Designing a nanobody against a ChsH2 C-terminal OB-fold domain-containing protein

The target is a ChsH2 C-terminal OB-fold domain-containing protein from Alphaproteobacteria.

Target sequence: MPNETGDINKSESNFWRQDETGAAHLMAAFDLRSGNYHFPIPPSSLANLLKLEERELSTNGILYSYTVLHPHKKSSKPPFTLVFVDFPEGVRLMGRLQVPEGEHPIIGSELETIIEVSAEGVSDYVFRPVLKEPK

Starting nanobody, numbered sequentially rather than by an antibody scheme: QVQLQESGGGLVQPGGSLRLSCAASGLTSRFNMMSWYRQAPGKERELVATTLSVSDETQYADSVKGRFTISRDNAKNTVSLQMNSLKPEDTAVYYCNLRGFLGGRLVEYWGQGTQVTVSS

Folding the sequences together gives this model.
Amino acid sequence: MPNETGDINKSESNFWRQDETGAAHLMAAFDLRSGNYHFPIPPSSLANLLKLEERELSTNGILYSYTVLHPHKKSSKPPFTLVFVDFPEGVRLMGRLQVPEGEHPIIGSELETIIEVSAEGVSDYVFRPVLKEPK
Amino acid sequence: QVQLQESGGGLVQPGGSLRLSCAASGLTSRFNMMSWYRQAPGKERELVATTLSVSDETQYADSVKGRFTISRDNAKNTVSLQMNSLKPEDTAVYYCNLRGFLGGRLVEYWGQGTQVTVSS
């Protein structure tokens, strides 16, 4: 089957943007009147009606909760971790967490947003633990 | 238990300047957003400026861009609003606001407000 998504997902999406330094930002709608952020950005017609503007979220957030999902054994896909992440802008949102080999998620730890490219060339946002300073 | 205390309001002539300050006590979250809102008589409260605890990112209402500057001192848990080139339409009660996650819950705190009056 043709892979139509690989070419269009390389650098940007409705959910994220990478800047020239390579830092990834989830994209939120900002309500200038209330000061509230919302994720994801609603469709353009609704966003215009509600007078919402696009803003980047911070690159880092705090792991609030997680669960490990186990795909069907015949799929050959490994388990993956879903997290809810709390951002400084007052937004809680969901994504996958890269869990380093031999480690487990730590609730309350700091996570950073990055873009992962699959073997099929599909780009998507994912979170990873922020490395602590060496001893 | 977070408490916000504003200061720095007063009467000023058009074209003058004021600096508002807001001190937060009891704050334990390092990830939060502090903001200034204002409310003029007969109008809805509106966002003036906002800043984050963990970056230099700021947002400003269009009506104050280039005239107002929000700044933050995380060591003192204090946010300030430098207001320059003040106009009569800036007359309002200015409120400090803090929003953040504490213990997994999104919480919001307001100060009691400080009056700014711009009049000749």

All structures and binding outcomes here are computed predictions, not measurements.

1. The first candidate changes N to R at position 32 in CDR1, and R to Q at position 99 and F to L at position 101 in CDR3. It ranks far lower than the starting design, which is kept. Originally, binder R99 hydrogen-bonds to target N36 and the G35 backbone, F101 lies against target D86, G90, V91 and R92, and N32 only grazes target P88. The candidate cannot be placed reliably on the target, so disrupted CDR3 contacts are only a plausible cause.

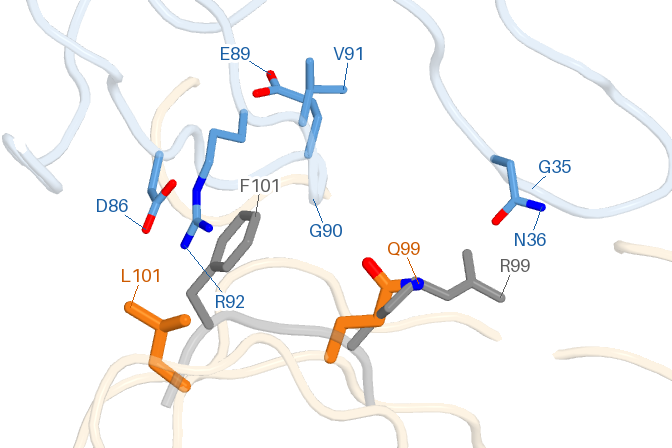
F to L at position 101 and R to Q at position 99, overlaid on the earlier pose, with old side chains gray, new ones orange and target residues, including N36, D86 and R92, blue. Dashes in these pictures mark polar contacts in a single prediction; some don't hold up in repeat predictions, and the text doesn't count them.

2. CDR1 takes R to G at position 30 and F to L at position 31. Predicted binding is much weaker, and the starting design stays. Glycine gives up the salt bridge from binder R30 to target E110. Leucine still meets target G61, I62 and P88 but loses N60 and E110, which the larger ring reaches. Either loss could matter.

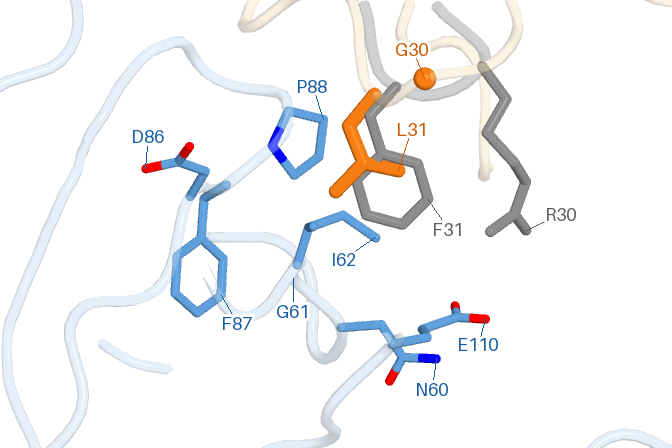
R to G at position 30 and F to L at position 31, beside target N60, I62, P88 and E110.

3. This candidate combines M to V at position 33, V to Y at position 54 and F to L at position 101. It is expected to be a much weaker binder and is dropped. In the starting design, M33 in CDR1 rests on target Y37, and V54 in CDR2 on target P88. No dependable complex shows what replaces these contacts. Both candidates with L101 fare poorly, hinting that the ring matters, but each carries other substitutions.

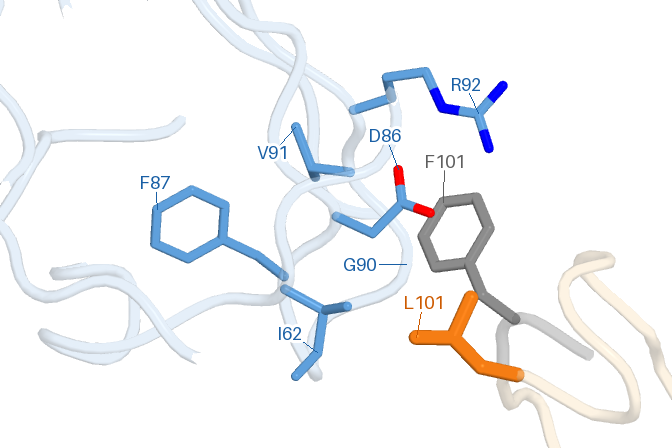
F to L at position 101, overlaid on the earlier pose near target D86, G90, V91 and R92.

4. The substitutions are M to Q at position 33 and L to I at position 52. The candidate ranks higher and becomes the best design so far. Binder Q33 keeps the contact with target Y37 and adds a hydrogen bond to the target G35 backbone, which an amide can donate and methionine cannot. In CDR2, I52 retains target P88 and E89 and also reaches Y37, perhaps because isoleucine branches closer to the backbone. Elsewhere, binder T50 now meets target F30, while binder E57 comes near the similarly charged target E56.

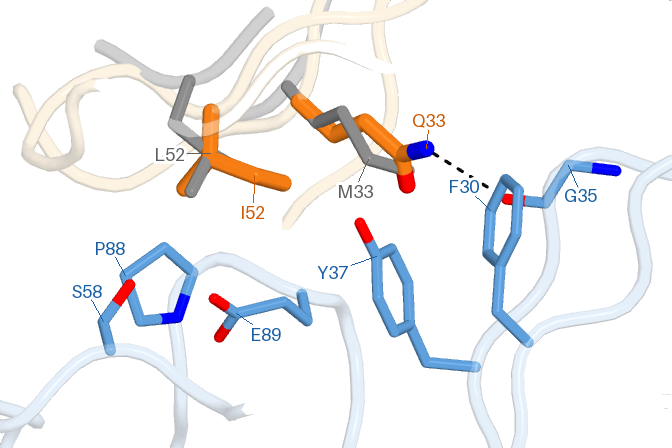
M to Q at position 33 and L to I at position 52, with target G35, Y37, P88 and E89.

5. Next come R to H at position 30, F to Y at position 101 and G to L at position 104. Predicted binding is far weaker than for candidate 4, which is retained. The new binding geometry is uncertain, so chemistry offers only suggestions. Histidine, shorter and mostly neutral, may not replace arginine opposite target E110. Tyrosine adds a hydroxyl to a packed ring, and leucine may distort CDR3 where the G104 backbone hydrogen-bonds to target R92.

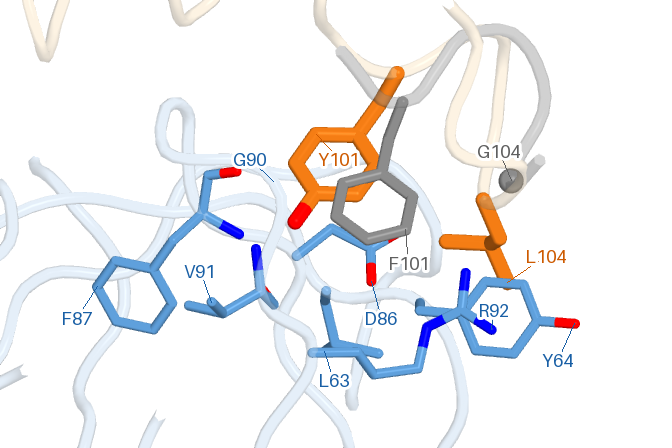
F to Y at position 101 and G to L at position 104, overlaid on the earlier pose near target Y64, D86 and R92.

6. This candidate carries F to R at position 31 and F to H at position 101. It ranks far lower and is set aside. Binder F31 normally covers target N60, G61, I62, P88 and E110, while F101 covers the patch around target V91. Making both side chains more polar probably sacrifices nonpolar packing, although there is no trustworthy model of the complex to confirm it.

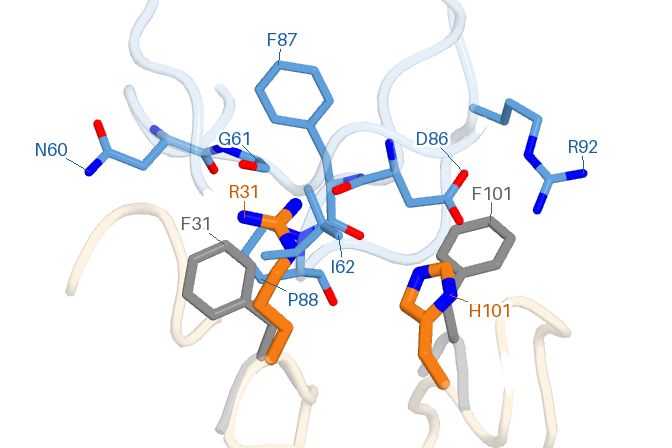
F to R at position 31 and F to H at position 101, overlaid on the earlier pose near target I62, D86, P88 and R92.

7. The substitutions are E to S at position 57, R to K at position 99 and G to A at position 100. The result is expected to be a stronger binder than candidate 4, and all three carry forward. In CDR2, neutral S57 only brushes target Y37, but it removes a negative charge near target E56, plausibly easing repulsion. Binder K99 keeps the hydrogen bond to target N36 while losing the one to G35. Position 100 makes no lasting contact before or after. The individual contributions cannot be separated.

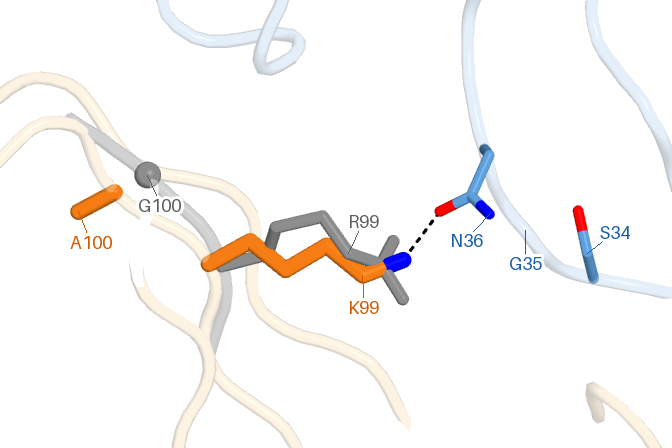
R to K at position 99 and G to A at position 100, beside target S34, G35 and N36.

8. Here the changes are I to L at position 52, F to W at position 101 and L to P at position 106. Predicted binding is weaker, so candidate 7 stays. Tryptophan keeps the contacts of F101 and adds a hydrogen bond to the target F87 backbone. However, L52 loses target Y37 and P88, and P106 in CDR3 loses target G90. Other contacts shift too: binder F31 trades target E110 for F87, and binder Q33 leaves target Y37. The lost packing may outweigh the gains.

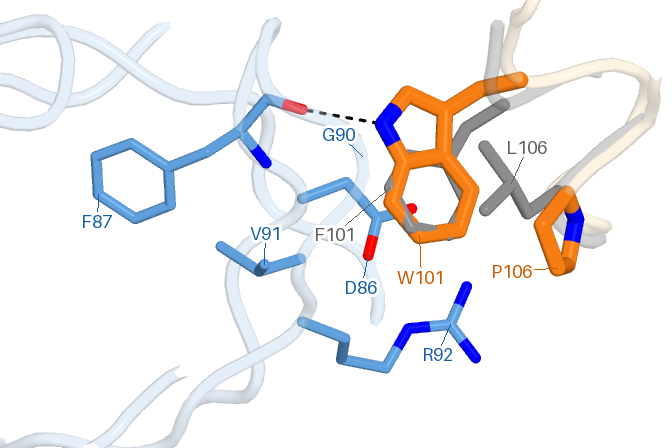
F to W at position 101 and L to P at position 106, with target D86, F87, G90 and R92.

9. This candidate has N to K at position 32, S to E at position 57 and G to N at position 104. It ranks lower and is not kept. Binder K32 skims target P88 just as asparagine does, and N104 preserves the backbone hydrogen bond to target R92 while gaining contact with Y64. Binder E57 loses serine's light touch on target Y37. These contacts explain little, though restoring a negative charge at position 57 may contribute.

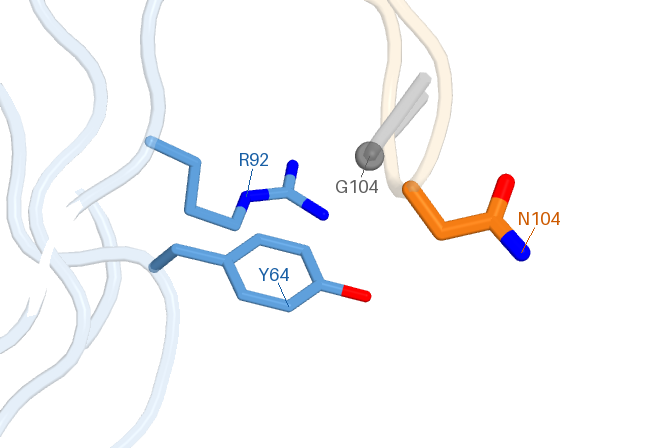
G to N at position 104, beside target Y64 and R92.

10. CDR2 receives I to F at position 52 and S to Y at position 55. The candidate is expected to be a far weaker binder, and both substitutions are discarded. In the best design so far, I52 fits against target Y37, P88 and E89, and S55 just reaches target S58. Two aromatic rings may crowd this space, but the candidate's placement is too uncertain to tell.

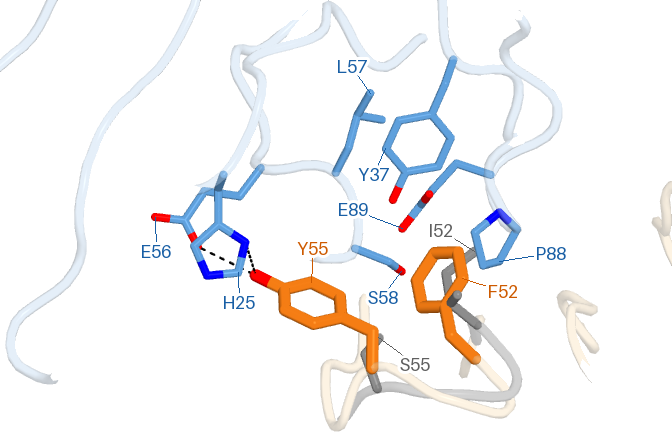
I to F at position 52 and S to Y at position 55, near target Y37, S58, P88 and E89.

11. The same loop now takes I to L at position 52 and S to D at position 57. This ranks lower than candidate 7, which remains in place. Leucine holds target P88 and E89 but loses Y37, and aspartate makes no stable contact. Side-chain shape at position 52 and an acidic residue at position 57 are both possible causes.

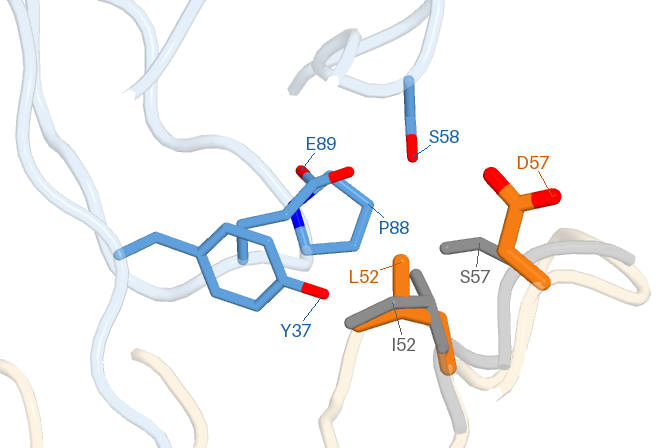
I to L at position 52 and S to D at position 57, with target Y37, S58, P88 and E89.

12. The substitutions are R to K at position 30, Q to M at position 59 and L to T at position 106. Predicted binding is much weaker, and none is kept. Despite its positive charge, K30 loses the salt bridge to target E110 and only grazes I62. Neighbouring binder F31 shifts from target N60, G61 and E110 toward D86 and F87. In CDR2, M59 lies against target F30, L32 and R55 but lacks glutamine's hydrogen bond to R55, and binder T106 loses target G90. Even modest chemical changes can remove specific interactions.

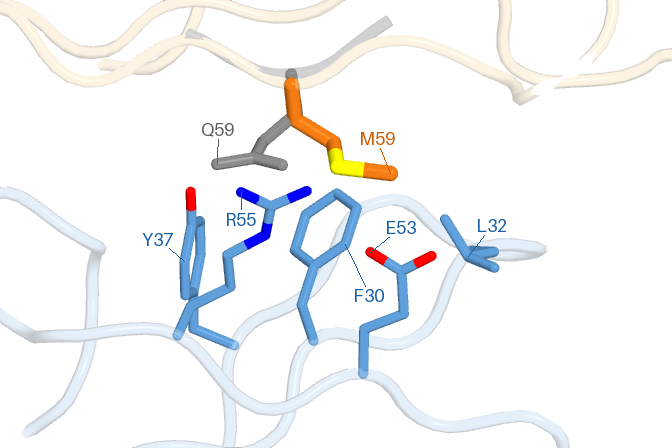
Q to M at position 59, beside target F30, L32 and R55.

13. This candidate pairs I to L at position 52 with K to R at position 99. It is expected to be a weaker binder, leaving the best design so far unchanged. Binder L52 retains only target E89, and R99 hydrogen-bonds to the backbone of target S34 and G35 instead of to N36. Binder Q33 also slips off target Y37, so reduced packing around that tyrosine may contribute.

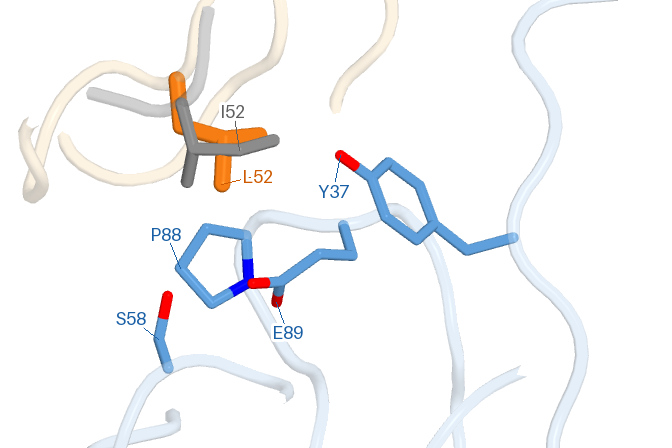
I to L at position 52, with target Y37, S58, P88 and E89.

14. The changes are F to L at position 31, I to T at position 52 and K to M at position 99. The candidate ranks far lower and is dropped. No reliable binding arrangement emerges. By inference, leucine and threonine offer less nonpolar surface around target P88, and methionine cannot donate lysine's hydrogen bond to target N36.

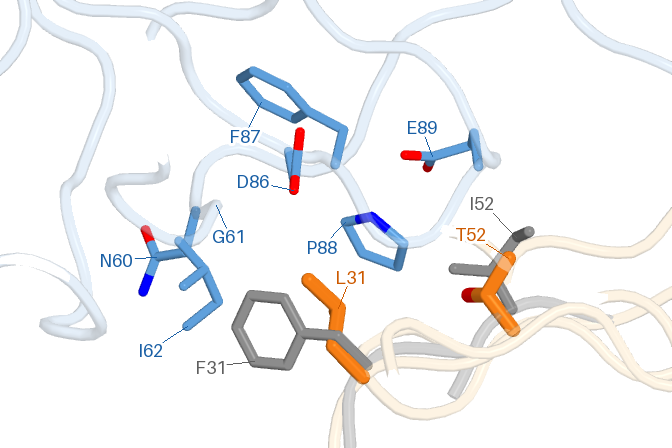
F to L at position 31 and I to T at position 52, overlaid on the earlier pose near target I62, P88 and E89.

15. This candidate combines Q to M at position 33, I to L at position 52 and K to R at position 99. Predicted binding is far weaker than for candidate 7, which is kept. The new complex cannot be modelled with confidence. Only M33 distinguishes it from candidate 13, whose drop is smaller, so Q33 appears valuable here, perhaps through its hydrogen bond to target G35. Yet all three residues occur in the starting design, which does have a defined interface, suggesting that their effects depend on context.

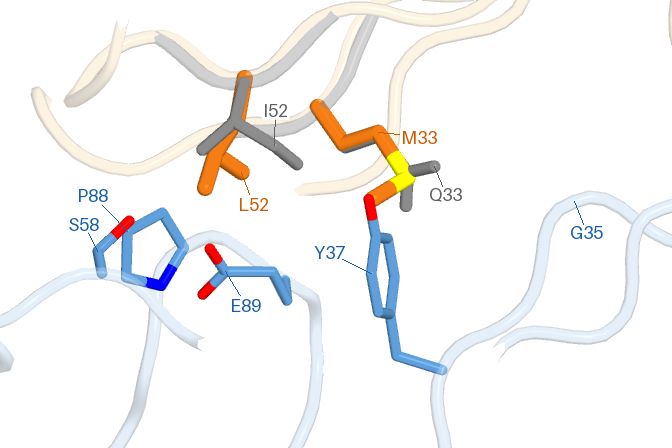
Q to M at position 33 and I to L at position 52, overlaid on the earlier pose near target G35, Y37 and P88.

The best design overall is candidate 7, which carries Q33, I52, S57, K99 and A100. It ranks far higher than the start, and its interface is predicted with confidence.

Final sequence: QVQLQESGGGLVQPGGSLRLSCAASGLTSRFNQMSWYRQAPGKERELVATTISVSDSTQYADSVKGRFTISRDNAKNTVSLQMNSLKPEDTAVYYCNLKAFLGGRLVEYWGQGTQVTVSS

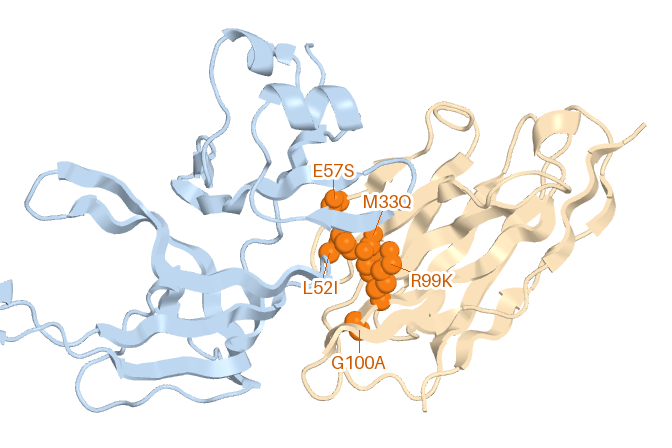
The whole final complex, with the target pale blue, the binder pale orange and side chains that differ from the start as orange spheres.

Against this target, the predictions favor two aromatic anchors on the binder: F31 over target I62 and P88, and F101 over target D86, G90, V91 and R92. They also favor a branched, nonpolar I52 against target Y37, P88 and E89, and L106 against target G90. The preferred polar partners are binder R30 for target E110, Q33 for the target G35 backbone, Q59 for target R55 and K99 for target N36, with the binder G104 backbone meeting target R92. Binder framework residues Y37 and L47 add contacts but are never varied.

The predictions disfavor smaller or more polar replacements for the anchors, added bulk at binder positions 52, 54 and 55, leucine at position 52, an acidic residue at position 57 and the loss of R30. Because every candidate changes several residues, these preferences are patterns across combinations rather than established effects of single substitutions.